The binder covered a largely hydrophobic surface of a DUF1330 domain-containing protein from a Poribacteria bacterium, where a helical stretch bordered by lysines lies beside a few strand residues.

Target sequence: MIAKAQQENAPKYTILVFAKLHLTPTGDPEVAEKLMKEKLLSAAKGIEGLKITALKRMQLPGPGAPANTNQPDFVMMAELTDETVFAKLLTATPAALKEYGEGMKAQAGAPQFELYQILGASTE

Starting binder, a 76-residue minibinder: MKMTKEEILEALEELKKLVKEKGKPEDVKEVVDVLKKYWSDYSNQLDDLEVLYQNPNNVRFVIPIAEALIEVVEEE

Backbone model:
């Protein structure tokens, strides 16, 4: 008999990817938020070894505010079990990701990627 | 004007080779620009690949993207 309950623990994520986004001066935060919630998160659903969390800056600058802060307005935070998983997202649902990519480019331009190895979490 | 399936695969294999050999980001960009112009359906994925490859030490993240694109083309 196999201890199947032990096999239902969450995947072990080892890599964290941030895609950091800064709204352009004409970018609409409600459009950007909707793209992340409706296109990005749904495209990522069901991909093994991938967990995406969409983040919005709590205090977005108003229209025409200076762009001198380094804090991004939105972040895609992706937890991956290995380096091959990100490619699965990019090719799994090309229509939804094309709509997300084109829409988000209009609101915030190209993302800035930051890659990290996960060292652990305190809740483990 | 579009690339044939075989031309796309040749470009993607060249892209993969350049990345594996830690080729200059400028050379990778040249291949990406050709693919984006004549095989535009995956322009965003190609942009992501190029942005990641601004650091050639990201080979282990970039190669799977190129391989996934090859698989997409082979399935069409």

All structures and binding changes here came from computation, not experiment.

## Trial 1: A11L+N44F

Binder A11, in helix 1, had no steady target contact, while N44, in helix 3, rested on target G101. Incorporating A11L+N44F boosted predicted affinity greatly, making this the current lead. L11 stayed off the interface, but F44 spread across target L90, L97, Y100 and G101. The likely gain was an aromatic ring filling the space that glycine leaves open, although the mutations were not separated here.

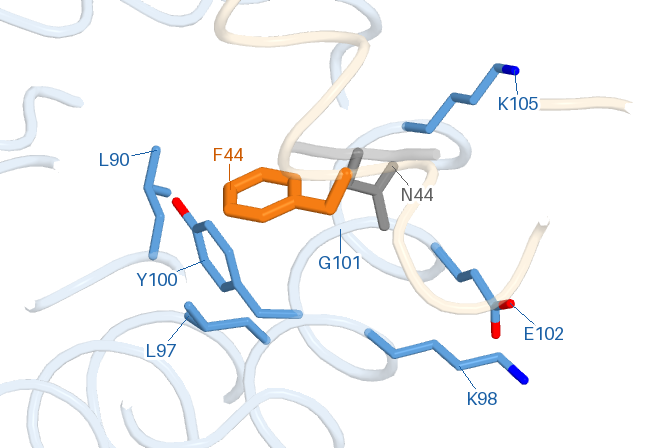
N44F beside target L90, L97, Y100 and G101, with the old side chain gray, the new one orange and target residues blue. The close-ups each come from a single predicted structure, whose polar contacts are dashed; the text goes by what most predictions agree on, which may be fewer bonds.

## Trial 2: D48F

Binder D48, in helix 3, lay against target F113. On a quick pass, D48F seemed to hurt modelled binding, and it was dropped. F48 reached target F86, L90 and F113, but binder L52 lost F86 and F113, and N58 lost L115. The ring may have gained its contacts at its neighbors' expense.

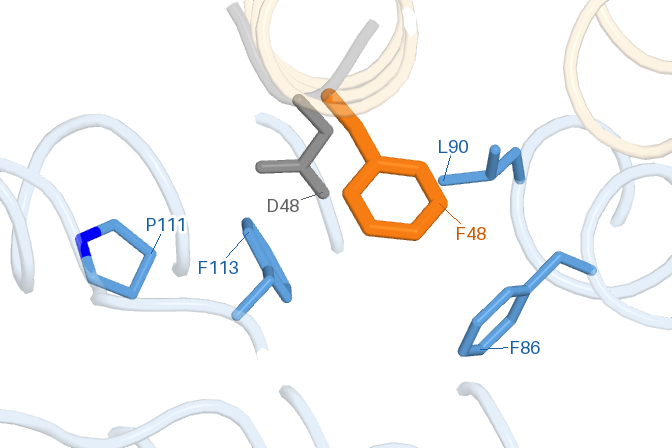
D48F with target F86, L90, P111 and F113.

## Trial 3: L52I

Binder L52, in helix 3, touched target F86 and F113. In the prediction, L52I appeared to compromise binding severely. I52 kept both partners, so the contacts don't explain the drop. Isoleucine branches closer to the backbone, which may have fitted this helical site poorly.

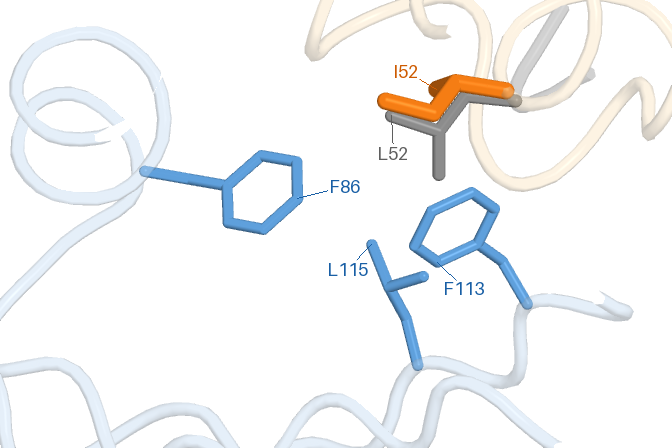
L52I with target F86, F113 and L115.

## Trial 4: V51L+A68Y

Binder V51, in helix 3, sat on target F113, and A68, in helix 4, grazed A87 and T91. With V51L+A68Y introduced, predicted affinity fell. L51 added target A110 and P111, and Y68 met T91, but binder Y42 lost P94 and V72 lost T91. Either larger side chain could have nudged the binder out of position.

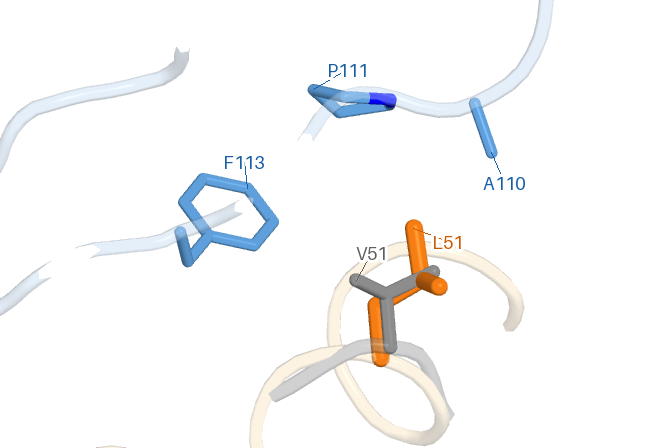
V51L with target A110, P111 and F113.

## Trial 5: L52M+L69F

Next came L52M+L69F, changing the binder leucine on target F86 and F113 and a helix 4 leucine that just brushed T91. Computed binding was essentially unaffected, and neither was kept. M52 retained both aromatic partners and F69 settled on T91, while binder F44 lost L90. Flexible methionine seemed an acceptable substitute, unless opposing effects cancelled.

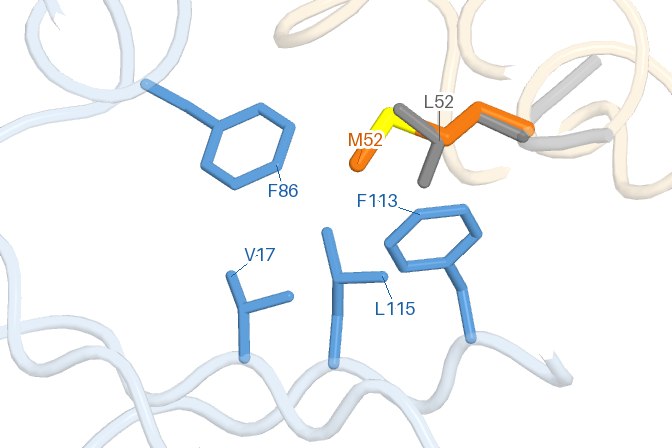
L52M with target V17, F86, F113 and L115.

## Trial 6: S43E+V51G

In binder helix 3, S43 had no lasting target contact and V51 leaned on target F113. Here S43E+V51G raised predicted binding and became the current lead. E43 formed a salt bridge with target K105, as did binder D47. G51 scarcely reached F113, and binder D48 picked up L90. Charge pairing, a closer fit after trimming valine, or both could have been responsible.

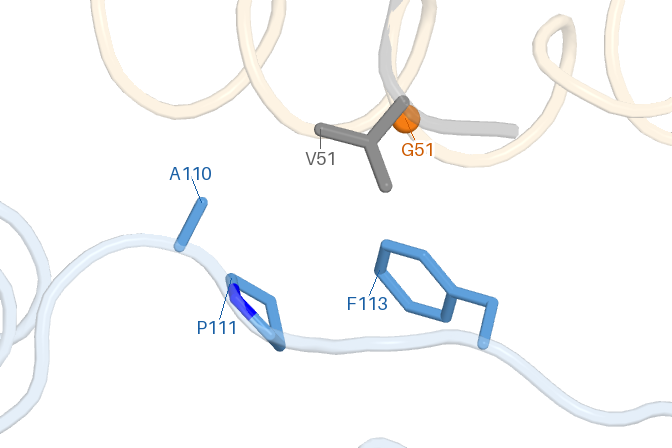
V51G with target A110, P111 and F113.

## Trial 7: F44G

Binder F44 covered target L90, L97, Y100 and G101. Incorporating F44G sharply reduced predicted affinity. G44 held no steady contact, and nothing elsewhere compensated. This single mutation isolated the ring's importance and supported it as the main source of the gain in trial 1.

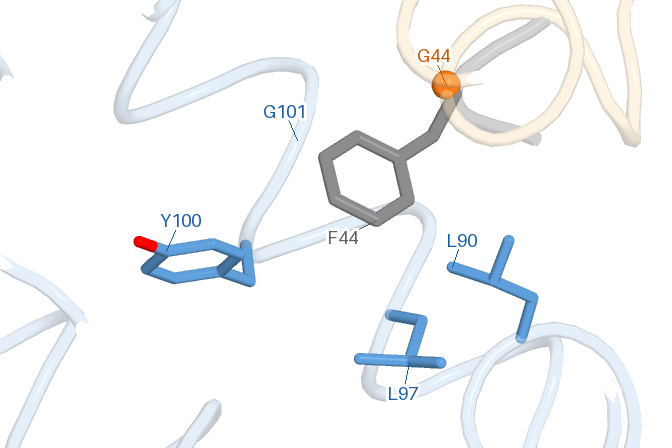
F44G with target L90, L97, Y100 and G101.

## Trial 8: E43D+N58M

Binder E43 paired with target K105, and N58, in the loop before helix 4, touched L115. At a quick look, E43D+N58M seemed to hurt computed binding badly. D43 switched to target K98 and sat near the like-charged E102, while binder D41 lost its own bridge to K98. M58 moved onto F113. Aspartate may have been too short to reach K105, but methionine could share the blame.

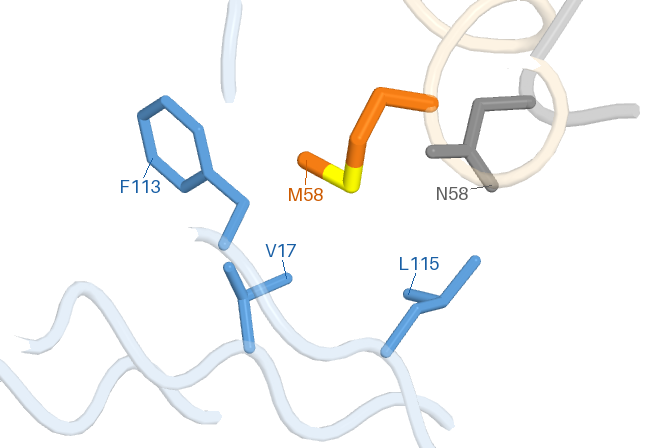
N58M with target V17, F113 and L115.

## Trial 9: F44L+G51P

Binder F44 lay on the target patch around L97 and G101, and G51 made only glancing contact with F113. Going by the model, F44L+G51P appeared to compromise binding heavily. No reliable bound arrangement emerged, so there were no contacts to interpret. Leucine offers less flat surface than phenylalanine, and proline tends to disrupt helices, so either was a plausible cause.

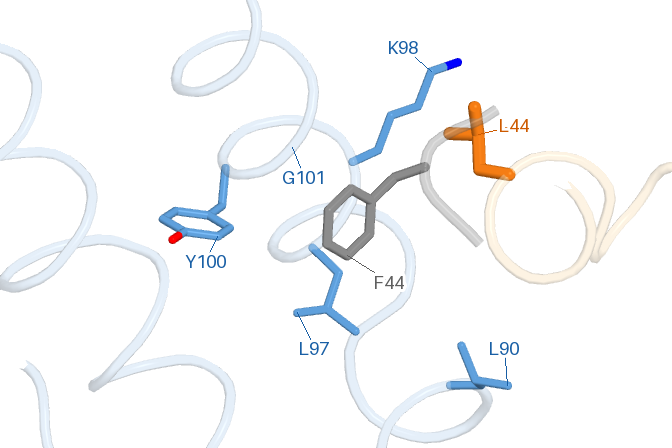
F44L with target L90, L97, K98, Y100 and G101.

## Trial 10: D48F

Binder D48 now touched target L90 and F113, in a lead carrying E43 and G51. With D48F introduced, predicted affinity rose greatly, giving a new current lead. F48 packed against target F86, L90 and F113. Binder L52 gave up F86 but kept F113, while F61 gained L80 and I65 gained F86.

An aromatic ring should suit this greasy patch better than a carboxylate, yet the same mutation had been predicted to hurt in trial 2. Only S43E+V51G separated the two backgrounds. Since residue 51 sits about one helical turn from 48, removing its valine probably made room for the ring, though E43 may also have contributed.

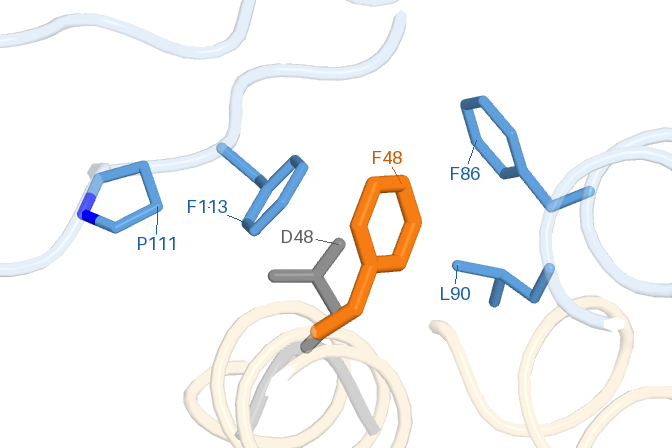
D48F with target F86, L90, P111 and F113.

## Trial 11: K22P+P25V

This trial examined K22P+P25V, in a binder loop and early helix 2, where neither residue engaged the target. Predicted binding was diminished. The replacements also stayed off the interface, so contacts offered no explanation. Moving a proline may have disturbed the turn between helices.

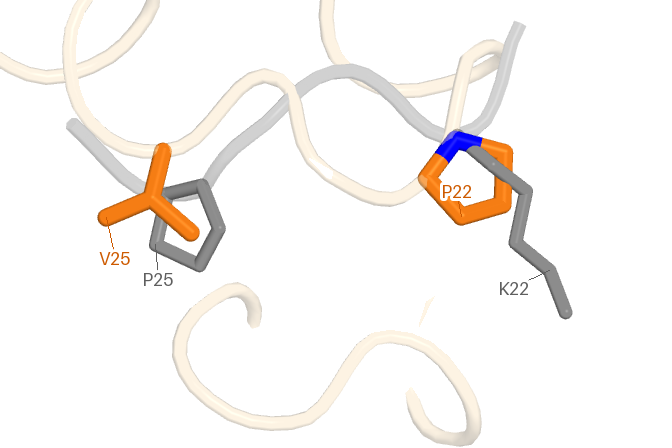
K22P+P25V, with no target residue close enough to draw.

## Trial 12: K24S

Binder K24 sat in the loop before helix 2 without a steady target partner. Here K24S kept modelled binding about level and was not retained. S24 found no partner either, suggesting that this charge mattered little to the interface.

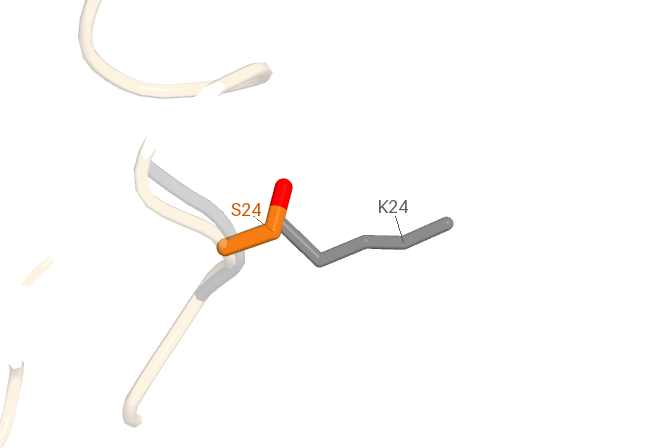
K24S, with no target residue near enough to show.

## Trial 13: E14K+K16L

Binder E14 and K16, in helix 1, made no regular target contact. Incorporating E14K+K16L did not appreciably alter predicted affinity, and the lead stayed as it was. Both new residues remained clear of the target, which probably explains the tolerance.

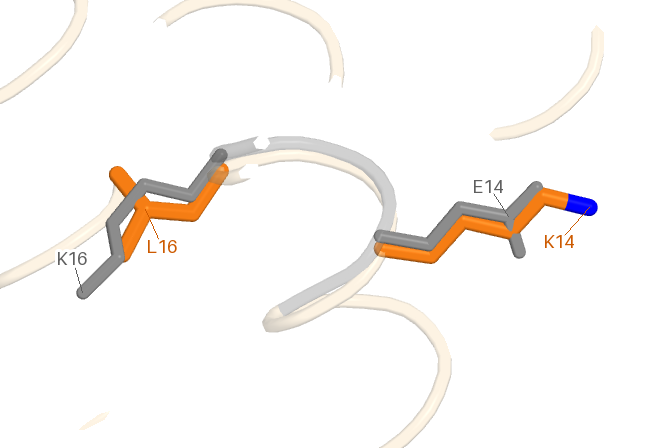
E14K+K16L, with no target residue within drawing range.

## Trial 14: L52I+F61M

Binder L52 rested on target F113, and F61, in helix 4, spanned I15, L80, E83 and L115. A quick pass on L52I+F61M suggested much weaker predicted binding. I52 merely skimmed L115, and M61 touched E83 and F86, abandoning the strand residues. Losing the ring probably cost packing, but L52I alone had been very damaging in trial 3, so the share due to F61M was unclear.

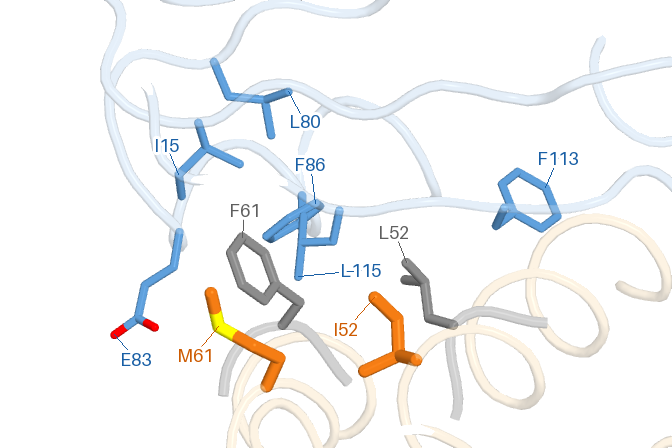
L52I+F61M with target I15, L80, E83, F86, F113 and L115.

## Trial 15: V59R

Binder V59, in helix 4, had no stable target contact. As computed, V59R appeared to compromise binding severely. R59 made no steady contact either, but binder F44 lost target G101, F61 lost L80, and L52 slid from F113 to L115. The valine may have supported the binder's own packing, which a long, charged side chain could upset.

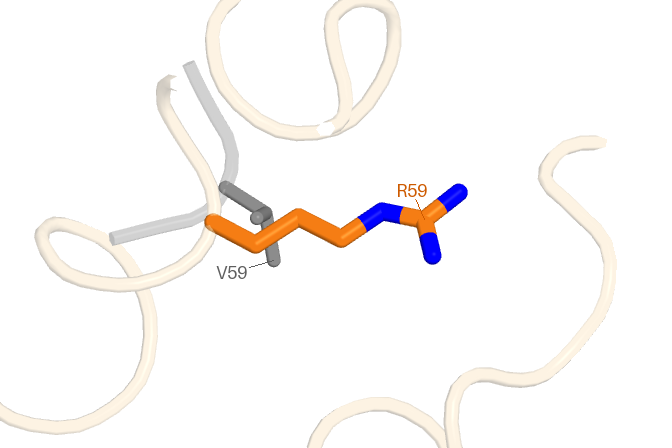
V59R, with no target residue close enough to draw.

## Trial 16: E14K

Binder E14, off the interface in helix 1, was now changed alone. With E14K introduced, predicted affinity held steady, and the mutation was not kept. K14 gained no target partner, so as in trial 13, the charge here seemed unimportant.

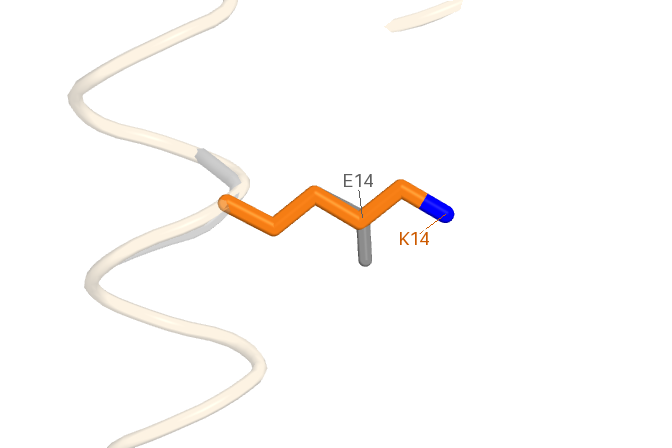
E14K, with no target residue near enough to show.

## Trial 17: P64K

This trial examined P64K, replacing the binder helix 4 proline that sat on target T84. Modelled binding was greatly diminished. K64 only grazed target E83. Binder R60 gained a salt bridge to E83, but F61 lost L80, and I65 lost F86 and A87. Compact proline probably let the helix sit close, and the new bridge did not make up for the lost packing.

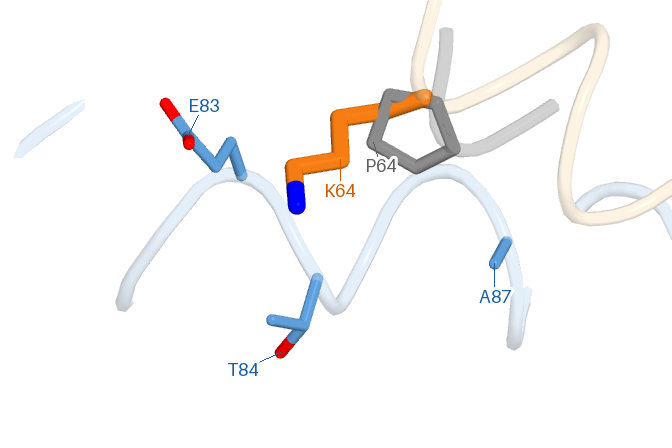
P64K with target E83, T84 and A87.

## Trial 18: V19I

Binder V19, in helix 1, had no consistent target contact. Here V19I kept predicted binding roughly unchanged and was not adopted. I19 also stayed off the interface, where an extra methyl group apparently mattered little.

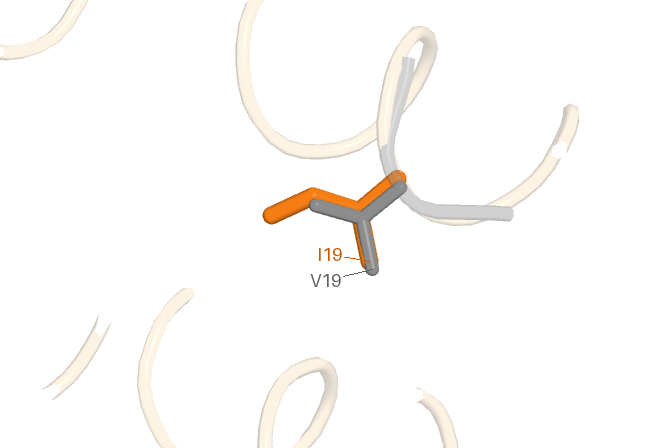
V19I, with no target residue within drawing range.

## The final design

The best design came from trial 10 and carried A11L+S43E+N44F+D48F+V51G. It was predicted to bind far better than the start, with a confidently modelled interface.

Final sequence: MKMTKEEILELLEELKKLVKEKGKPEDVKEVVDVLKKYWSDYEFQLDFLEGLYQNPNNVRFVIPIAEALIEVVEEE

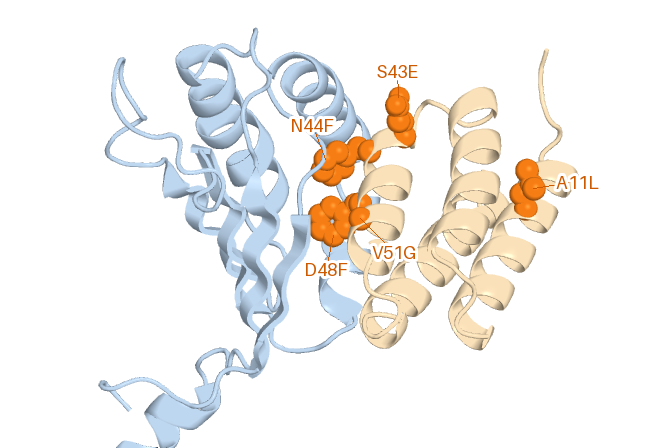
The whole final complex, with the target pale blue, the binder pale orange and side chains that differ from the start as orange spheres.

For this target, the predictions favored aromatic rings on the hydrophobic patches: binder F44 over target L90, L97, Y100 and G101, and F48 over F86, L90 and F113. The latter helped only with E43 and G51 present. Binder F61 covered the target's strand residues, supported by leucine at 52, compact proline at 64 and hydrophobic I65. Around the edge, the favored design paired binder D41 and E43 with target K98 and K105, and hydrogen-bonded Q45 to the backbone of L90.

The predictions argued against removing the ring at binder position 44, or placing isoleucine at 52, arginine at 59 or lysine at 64. Less certainly, because the mutations came in pairs, they disfavored added bulk at 51 or 68, aspartate at 43 and shifting the proline near helix 2. They favored side chains that filled the target's hydrophobic patches without displacing the contacts around them.